# Editing a Nanobody Against an HTH araC/xylS-Type Domain Protein

Our target was an HTH araC/xylS-type domain-containing protein from Paenibacillus, and the binder was a nanobody. Residue numbers simply count along each chain as shown.

Target sequence: MIDLRRKKASHQLKNAHEQITSNVRTYIQEHLAEGISLQMIADHVGLHPVYLSKVYKTVTRETIGDYLYSLRMKRASYLLLNSDLKIADVSKELGFLAPPHFIKIFKKHFGCTPQEFRTR

Starting nanobody, our first current lead: QVQLQESGGGLVQAGGSLRLSCAASGRGFIILMMGWFRQAPGTEREFVAAIEWDDGSTYYADSVKGRFTISIDKAKNTVYLQMNSLKPEDTAVYYCAAEVADRDSLYGLYWGQGTQVTVSS

Modelled complex:
Amino acid sequence: MIDLRRKKASHQLKNAHEQITSNVRTYIQEHLAEGISLQMIADHVGLHPVYLSKVYKTVTRETIGDYLYSLRMKRASYLLLNSDLKIADVSKELGFLAPPHFIKIFKKHFGCTPQEFRTR
Amino acid sequence: QVQLQESGGGLVQAGGSLRLSCAASGRGFIILMMGWFRQAPGTEREFVAAIEWDDGSTYYADSVKGRFTISIDKAKNTVYLQMNSLKPEDTAVYYCAAEVADRDSLYGLYWGQGTQVTVSS
């Protein structure tokens, strides 16, 4: 009886933590263009920011910032190849503060500018 | 976690100058970039200027180049926007924005509440 209670409680906690990380990723995906902060995500999932960061890294083995970076680069490449959006508008869709900063980060990641990437 | 407080807005005659300030406060963050956006009634919020915190690289919208200068005081976690040769078209609410990082969790974009700038002809 006690052993079954501990097993059920442990399973429920693991499921809750996995659901939290899934909700974090969904929130980021849905609000990317608006800009995202740790506090906004924490408010959305109902957790303290420090605890959220710990849970996310424990479950996923990466930071929320690592996910955000990879998502931005993946979506950048998709938008460049599958739309006619201007580079500044691509930057805006990804939530970058300044379009020239997006170009700098993109070039560092892919080895070429967004415009060069699009014409390849 | 990060709070941004703008100041320095107001009413000014065309051709005049204003200096906006924005101080970042809070704990557990590293500033990557700060900047300014503006929004006039019935329009979308538009980029004005930004500055990289580390190396001081600056970026300006074409509409403000040569008239506006962005600068920082790292000791005060404060960004400034010196606005010269103001035109009625510069009338807007000006928003401070900051990109910040936390080594353990999050890159984030934070916004101030805005300060009104009105340029009369």

Everything I say about structure or binding is a structure prediction model's reasonable guess; none of it was measured.

## Round 1: E52F + D104K

The first round changed two binder residues. E52, in CDR2, packed against the target's K104 and formed a salt bridge with it. D104, in CDR3, sat lightly near the target's S53 and T63.

With both edits in place, predicted affinity was lower, so the starting design remained the current lead. The model gave no clear placement for F52 or K104 of the binder, so there were no new contacts to read. One likely reason is charge: phenylalanine cannot pair with the target's lysine as glutamate did. The round can't tell us how much each edit contributed.

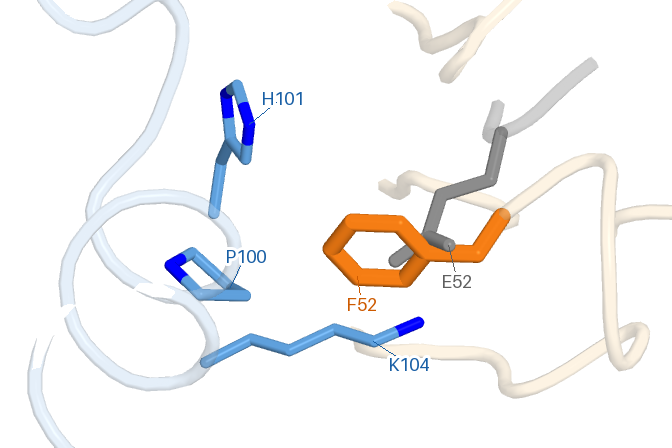
Close-up of E52F, with the old side chain in gray, the new one in orange, and target residues P100, H101 and K104 in blue. The close-ups each come from a single predicted structure, whose polar contacts are dashed; some don't hold up in repeat predictions, and the text doesn't count them.

## Round 2: S105V + G108N

Next came two more CDR3 positions. S105 made slight contact with the target's T63 and G65, and G108 did the same with I36 and S37.

Predicted affinity was essentially unchanged, and neither edit was carried forward. N108 now packed against I36 and S37, while V105 kept only a light touch on G65. Elsewhere, the binder's D55 lost its salt bridge with K104, and Y107 lost its packing on L68 and its hydrogen bond to R72. Perhaps the gains and losses cancelled out.

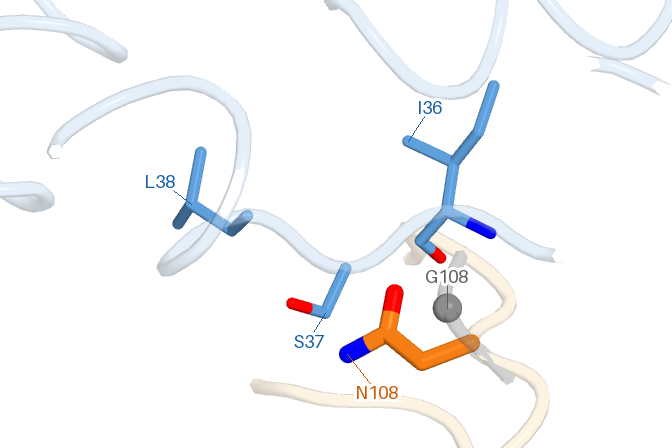
Close-up of G108N beside target residues I36, S37 and L38.

## Round 3: M33D + Y107Q

This round paired a CDR1 edit with a CDR3 edit. M33 packed on the target's L97 and H101. Y107 packed on L68 and R72, and also hydrogen-bonded to R72.

The pair was predicted to stabilize the complex by a large margin, and both edits went into the current lead. D33 still packed on L97 and H101, and Q107 kept the hydrogen bond to R72 without the packing. Around them, L32 now packed on H101, while E52 gained packing on P100 and a hydrogen bond to H101. Two contacts disappeared: D55's salt bridge with K104 and E99's packing on L97. An acidic side chain may suit the neighborhood of H101 and K104 better than methionine, but the two edits arrived together and share the result.

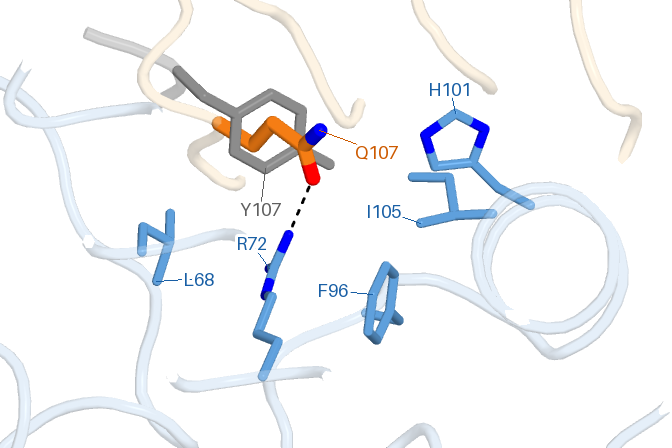
Close-up of Y107Q with target residues L68, R72, F96, H101 and I105.

## Round 4: Q107S

Here we returned to position 107 alone. In the current lead, Q107 hydrogen-bonded to the target's R72.

Serine gave a lower predicted affinity, and Q107 stayed. The puzzle is that S107 was still modelled with a hydrogen bond to R72, so the contacts alone don't explain the drop. Serine is shorter, and it may simply fill this spot less well.

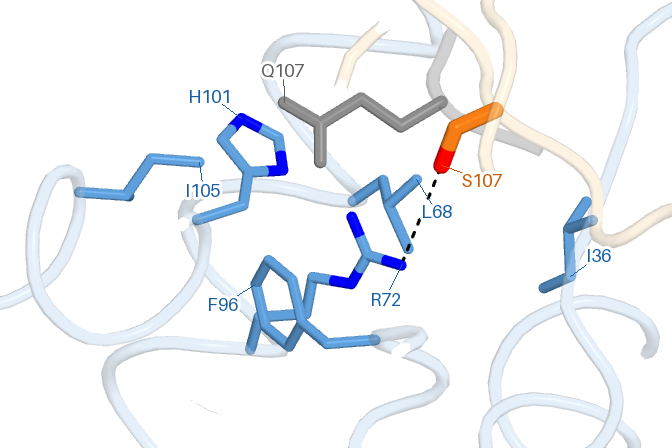
Close-up of Q107S with target residues I36, L68, R72, F96, H101 and I105.

## Round 5: E52Y

Back in CDR2, E52 was by now a busy residue. It packed on the target's P100, H101 and K104, hydrogen-bonded to H101, and held a salt bridge with K104.

Tyrosine was predicted to destabilize the complex, so glutamate was kept. Y52 still packed on H101 and K104, but the packing on P100, the hydrogen bond and the salt bridge were gone. E99 picked up a hydrogen bond to H101. The likely cost was the negative charge: tyrosine brings an aromatic ring, but no partner for a lysine.

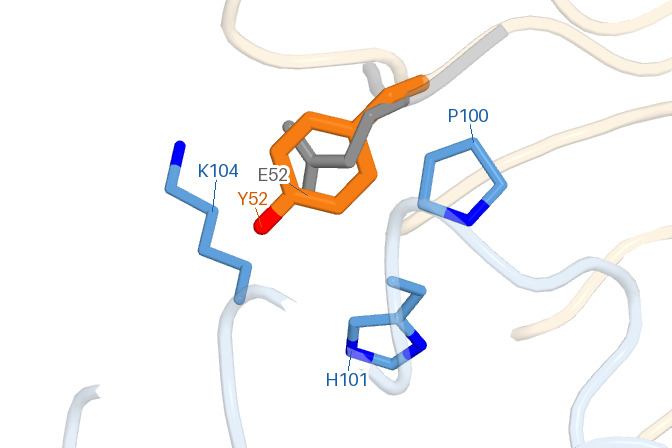
Close-up of E52Y with target residues P100, H101 and K104.

## Round 6: R103D

R103 lies in CDR3 and had no steady contact with the target. The edit reversed its charge.

Predicted affinity stayed about the same, and R103 was retained. D103 made no steady contact either, which fits a side chain that had little to do at this interface.

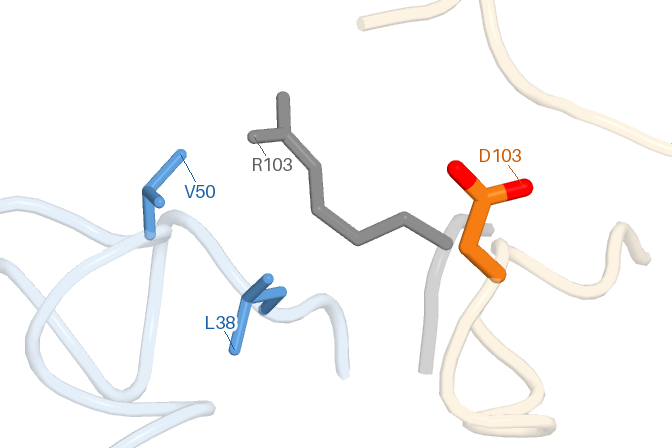
Close-up of R103D with target residues L38 and V50.

## Round 7: D33T

This round tested D33, which had entered the lead in round 3. It packed on the target's L97 and H101.

With threonine, predicted affinity fell, and D33 was kept. T33 packed on L97 but no longer on H101. Nearby, E52 lost its packing on P100 and its salt bridge with K104. Threonine is polar but uncharged, so the loss of negative charge beside H101 is a plausible cause.

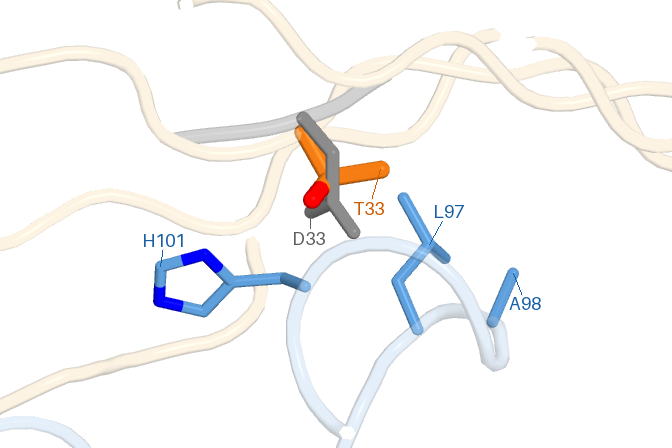
Close-up of D33T with target residues L97, A98 and H101.

## Round 8: D54M + E99K

Two acidic residues were replaced together. D54, in CDR2, formed a salt bridge with the target's K104. E99, in CDR3, formed one with R72, packed on F96, and hydrogen-bonded to the backbone of L97.

The pair was predicted to destabilize the complex severely, and neither edit was adopted. The model offered no reliable position for either new side chain. Charge is again the simplest explanation: methionine cannot pair with K104, and a lysine at 99 would face the like charge of R72. The blame can't be divided between them.

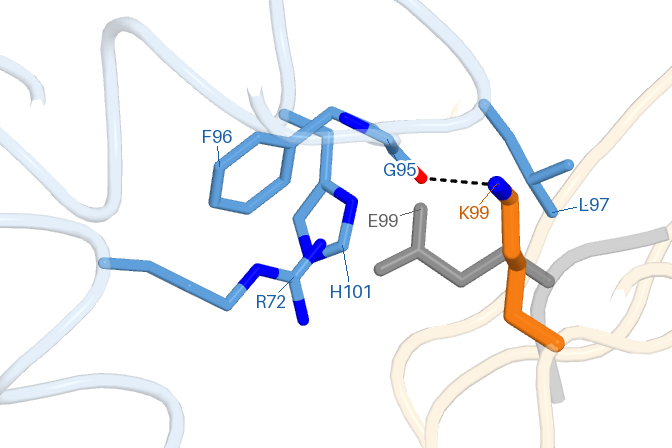
Close-up of E99K with target residues R72, G95, F96, L97 and H101.

## Round 9: L106Y + G108D

L106, in CDR3, packed on the target's L38, I64, G65 and L68. Its neighbor G108 lightly touched I36.

Predicted affinity was far lower, and the current lead stood. Neither Y106 nor D108 was placed clearly enough to describe. Most of this surface is greasy, so adding polar groups, one of them charged, probably suited it poorly. Which edit did more harm is unknown.

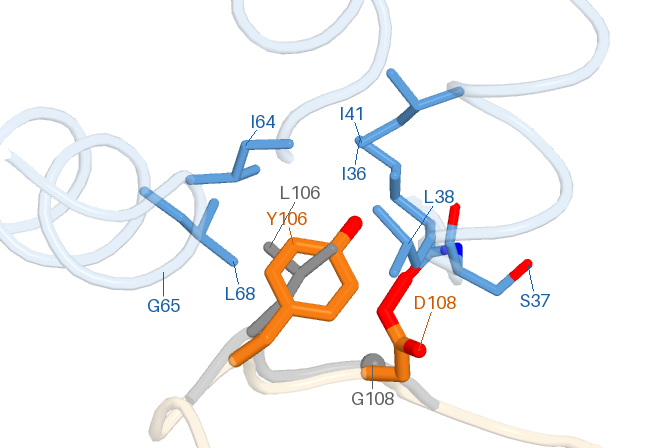
Close-up of L106Y and G108D with target residues I36, S37, L38, I41, I64, G65 and L68.

## Round 10: S105G + L109K

S105 was in light contact with the target's G65, and L109, also in CDR3, packed on L97.

Together these edits raised predicted affinity, and both joined the current lead. G105 still only brushed G65. K109 kept its packing on L97 and added a hydrogen bond to the backbone of G95. D33 gained packing on P100 and a hydrogen bond to the backbone of H101, and A50 now packed on P100. In exchange, D33 left L97, E99 lost its salt bridge with R72, and D104 lost a backbone hydrogen bond to T63. Lysine's long chain and charged end may have allowed it to do two jobs at once, though S105G could have contributed too.

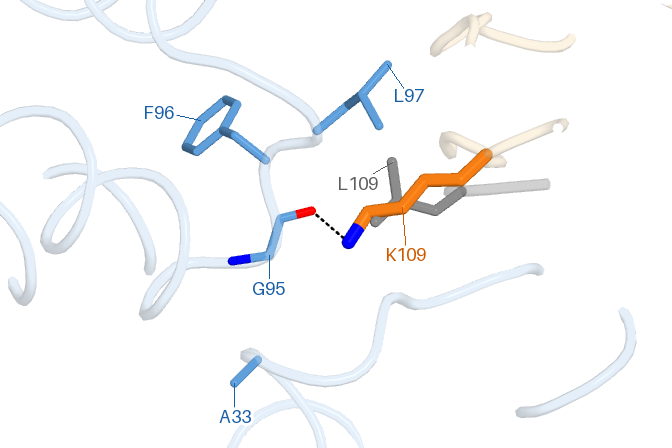
Close-up of L109K with target residues A33, G95, F96 and L97.

## Round 11: E99Q

E99 now packed on the target's F96 and L97 and hydrogen-bonded to the backbone of L97.

Glutamine left predicted affinity about where it was, and E99 remained. Q99 reproduced every one of those contacts. The two side chains are nearly the same size, and with no salt bridge to R72 in this lead, the charge was probably doing little.

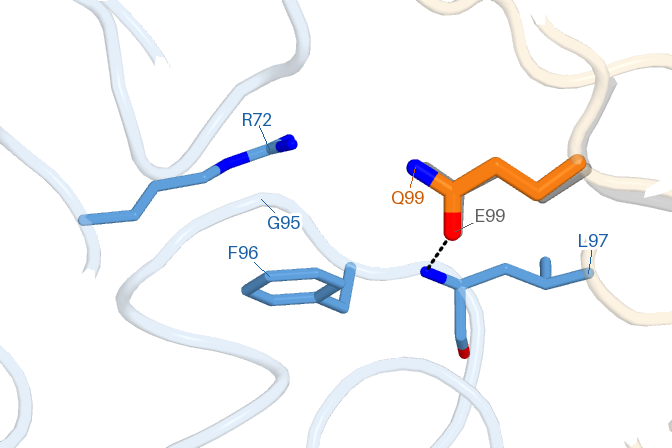
Close-up of E99Q with target residues R72, G95, F96 and L97.

## Round 12: D55R + D104L

D55, in CDR2, lightly touched the target's K104. The binder's D104 had similarly light contact with L38, S53, T63 and G65.

This pair was predicted to destabilize the complex strongly, and the lead was unchanged. Again, the new side chains had no dependable placement. An arginine at 55 would bring positive charge toward a lysine, which is a reasonable suspect, but D104L may share the blame.

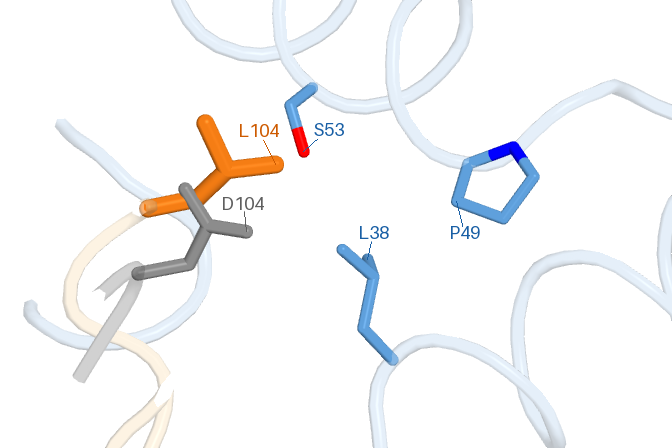
Close-up of D104L with target residues L38, P49 and S53.

## Round 13: Y59L + D104F

Y59, in CDR2, packed on the target's A88, P99, P100 and I103. D104 still had only its light contacts with L38, S53, T63 and G65.

Predicted affinity came out lower, and both original residues stayed. L59 packed on P99 and P100 only. F104 packed on L38, V50 and S53, and E99 regained its salt bridge with R72. Leucine is smaller than tyrosine and has no ring, so it probably covered less of the proline patch, and the new contacts did not make up the difference.

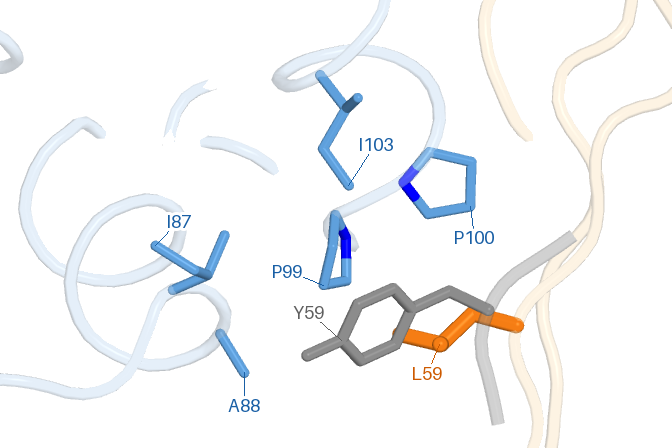
Close-up of Y59L with target residues I87, A88, P99, P100 and I103.

## Round 14: L32K + L106F

L32, in CDR1, packed on the target's H101, while L106 packed on L38, I64 and G65.

The double edit was predicted to destabilize the complex, so it was set aside. K32 still packed on H101, and F106 reached S37, L38, I41 and I64. However, E52 lost its hydrogen bond to H101. A positive charge at 32 may have disturbed that acidic neighbor; the phenylalanine's own effect can't be isolated.

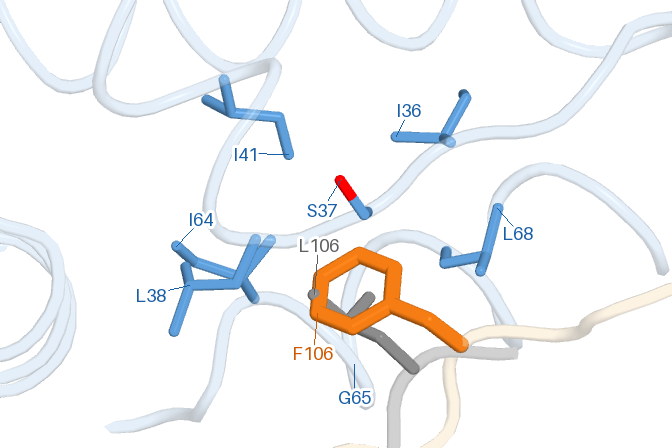
Close-up of L106F with target residues I36, S37, L38, I41, I64, G65 and L68.

## Round 15: E52I

E52 still packed on the target's P100, H101 and K104, with its hydrogen bond to H101 and salt bridge with K104.

Isoleucine made predicted affinity far lower, and E52 was kept. I52 packed on the same three residues but could form neither polar contact. D33 and A50 also lost their packing on P100, and D33 its hydrogen bond to the backbone of H101. New salt bridges from D55 to K104 and from E99 to R72 did not compensate. Since the packing at 52 survived, the missing charge looks like the main loss.

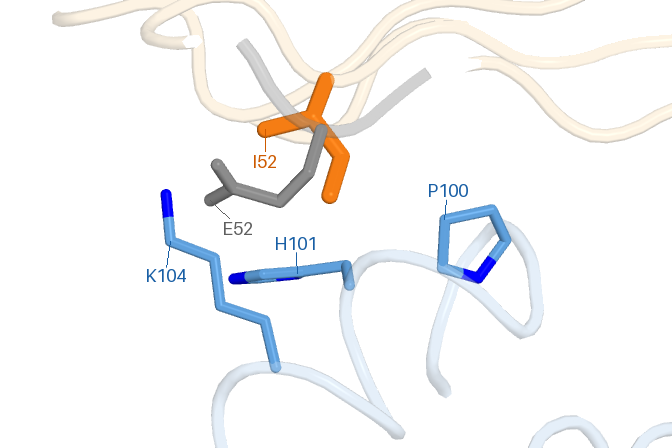
Close-up of E52I with target residues P100, H101 and K104.

## Round 16: R103D

This edit had appeared in round 6, but the lead now also carried S105G and L109K. R103 still had no steady contact with the target.

This time predicted affinity was higher, and D103 entered the current lead. Its only new contact was a light one with L38, which hardly explains the gain. The effect seems to depend on the surrounding sequence.

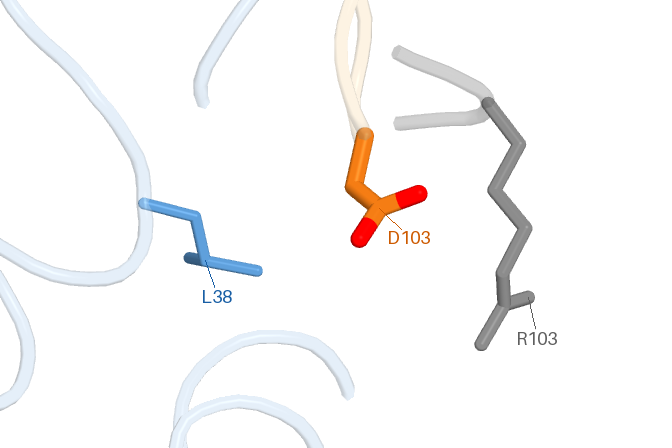
Close-up of R103D with target residue L38.

## The best design

That lead was the best of the run, with a predicted affinity far higher than the start's. It carried M33D, R103D, S105G, Y107Q and L109K.

Final nanobody: QVQLQESGGGLVQAGGSLRLSCAASGRGFIILDMGWFRQAPGTEREFVAAIEWDDGSTYYADSVKGRFTISIDKAKNTVYLQMNSLKPEDTAVYYCAAEVADDDGLQGKYWGQGTQVTVSS

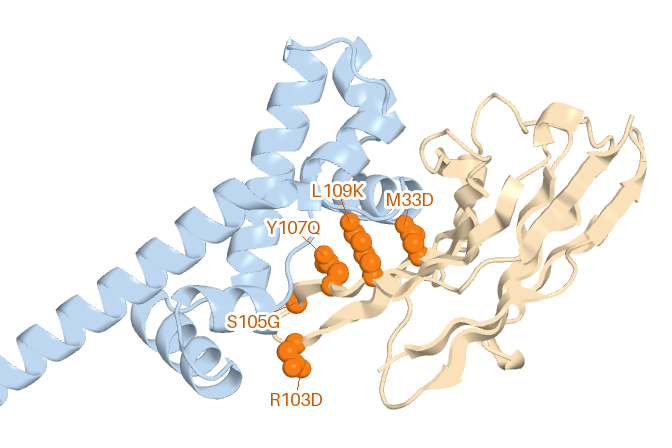
The whole final complex, with the target in pale blue, the binder in pale orange, and side chains that differ from the start as orange spheres.

## What this target wants from a binder

The predictions favored acidic side chains facing the target's P100, H101 and K104. Position 52 gave the clearest lesson: tyrosine and isoleucine each did worse than glutamate alone, and phenylalanine did worse in a pair. Aspartate at 33 beat threonine. D54 also paired with K104, though it was only tested alongside E99K.

Beside that patch, a large aromatic at 59 appeared to suit A88, P99, P100 and I103. Leucine at 106 matched the greasy surface around L38 and I64; tyrosine and phenylalanine there both belonged to losing pairs. Glutamine at 107 outperformed serine near R72. At 99, glutamate and glutamine were equivalent, and at 109 lysine could combine packing with a hydrogen bond.

The predictions advise against giving up the acid at 52 for greasy or aromatic bulk, and suggest caution about adding positive charge near K104 or R72. D104 is best left alone for now, since lysine, leucine and phenylalanine all failed to help there, though always with a partner edit.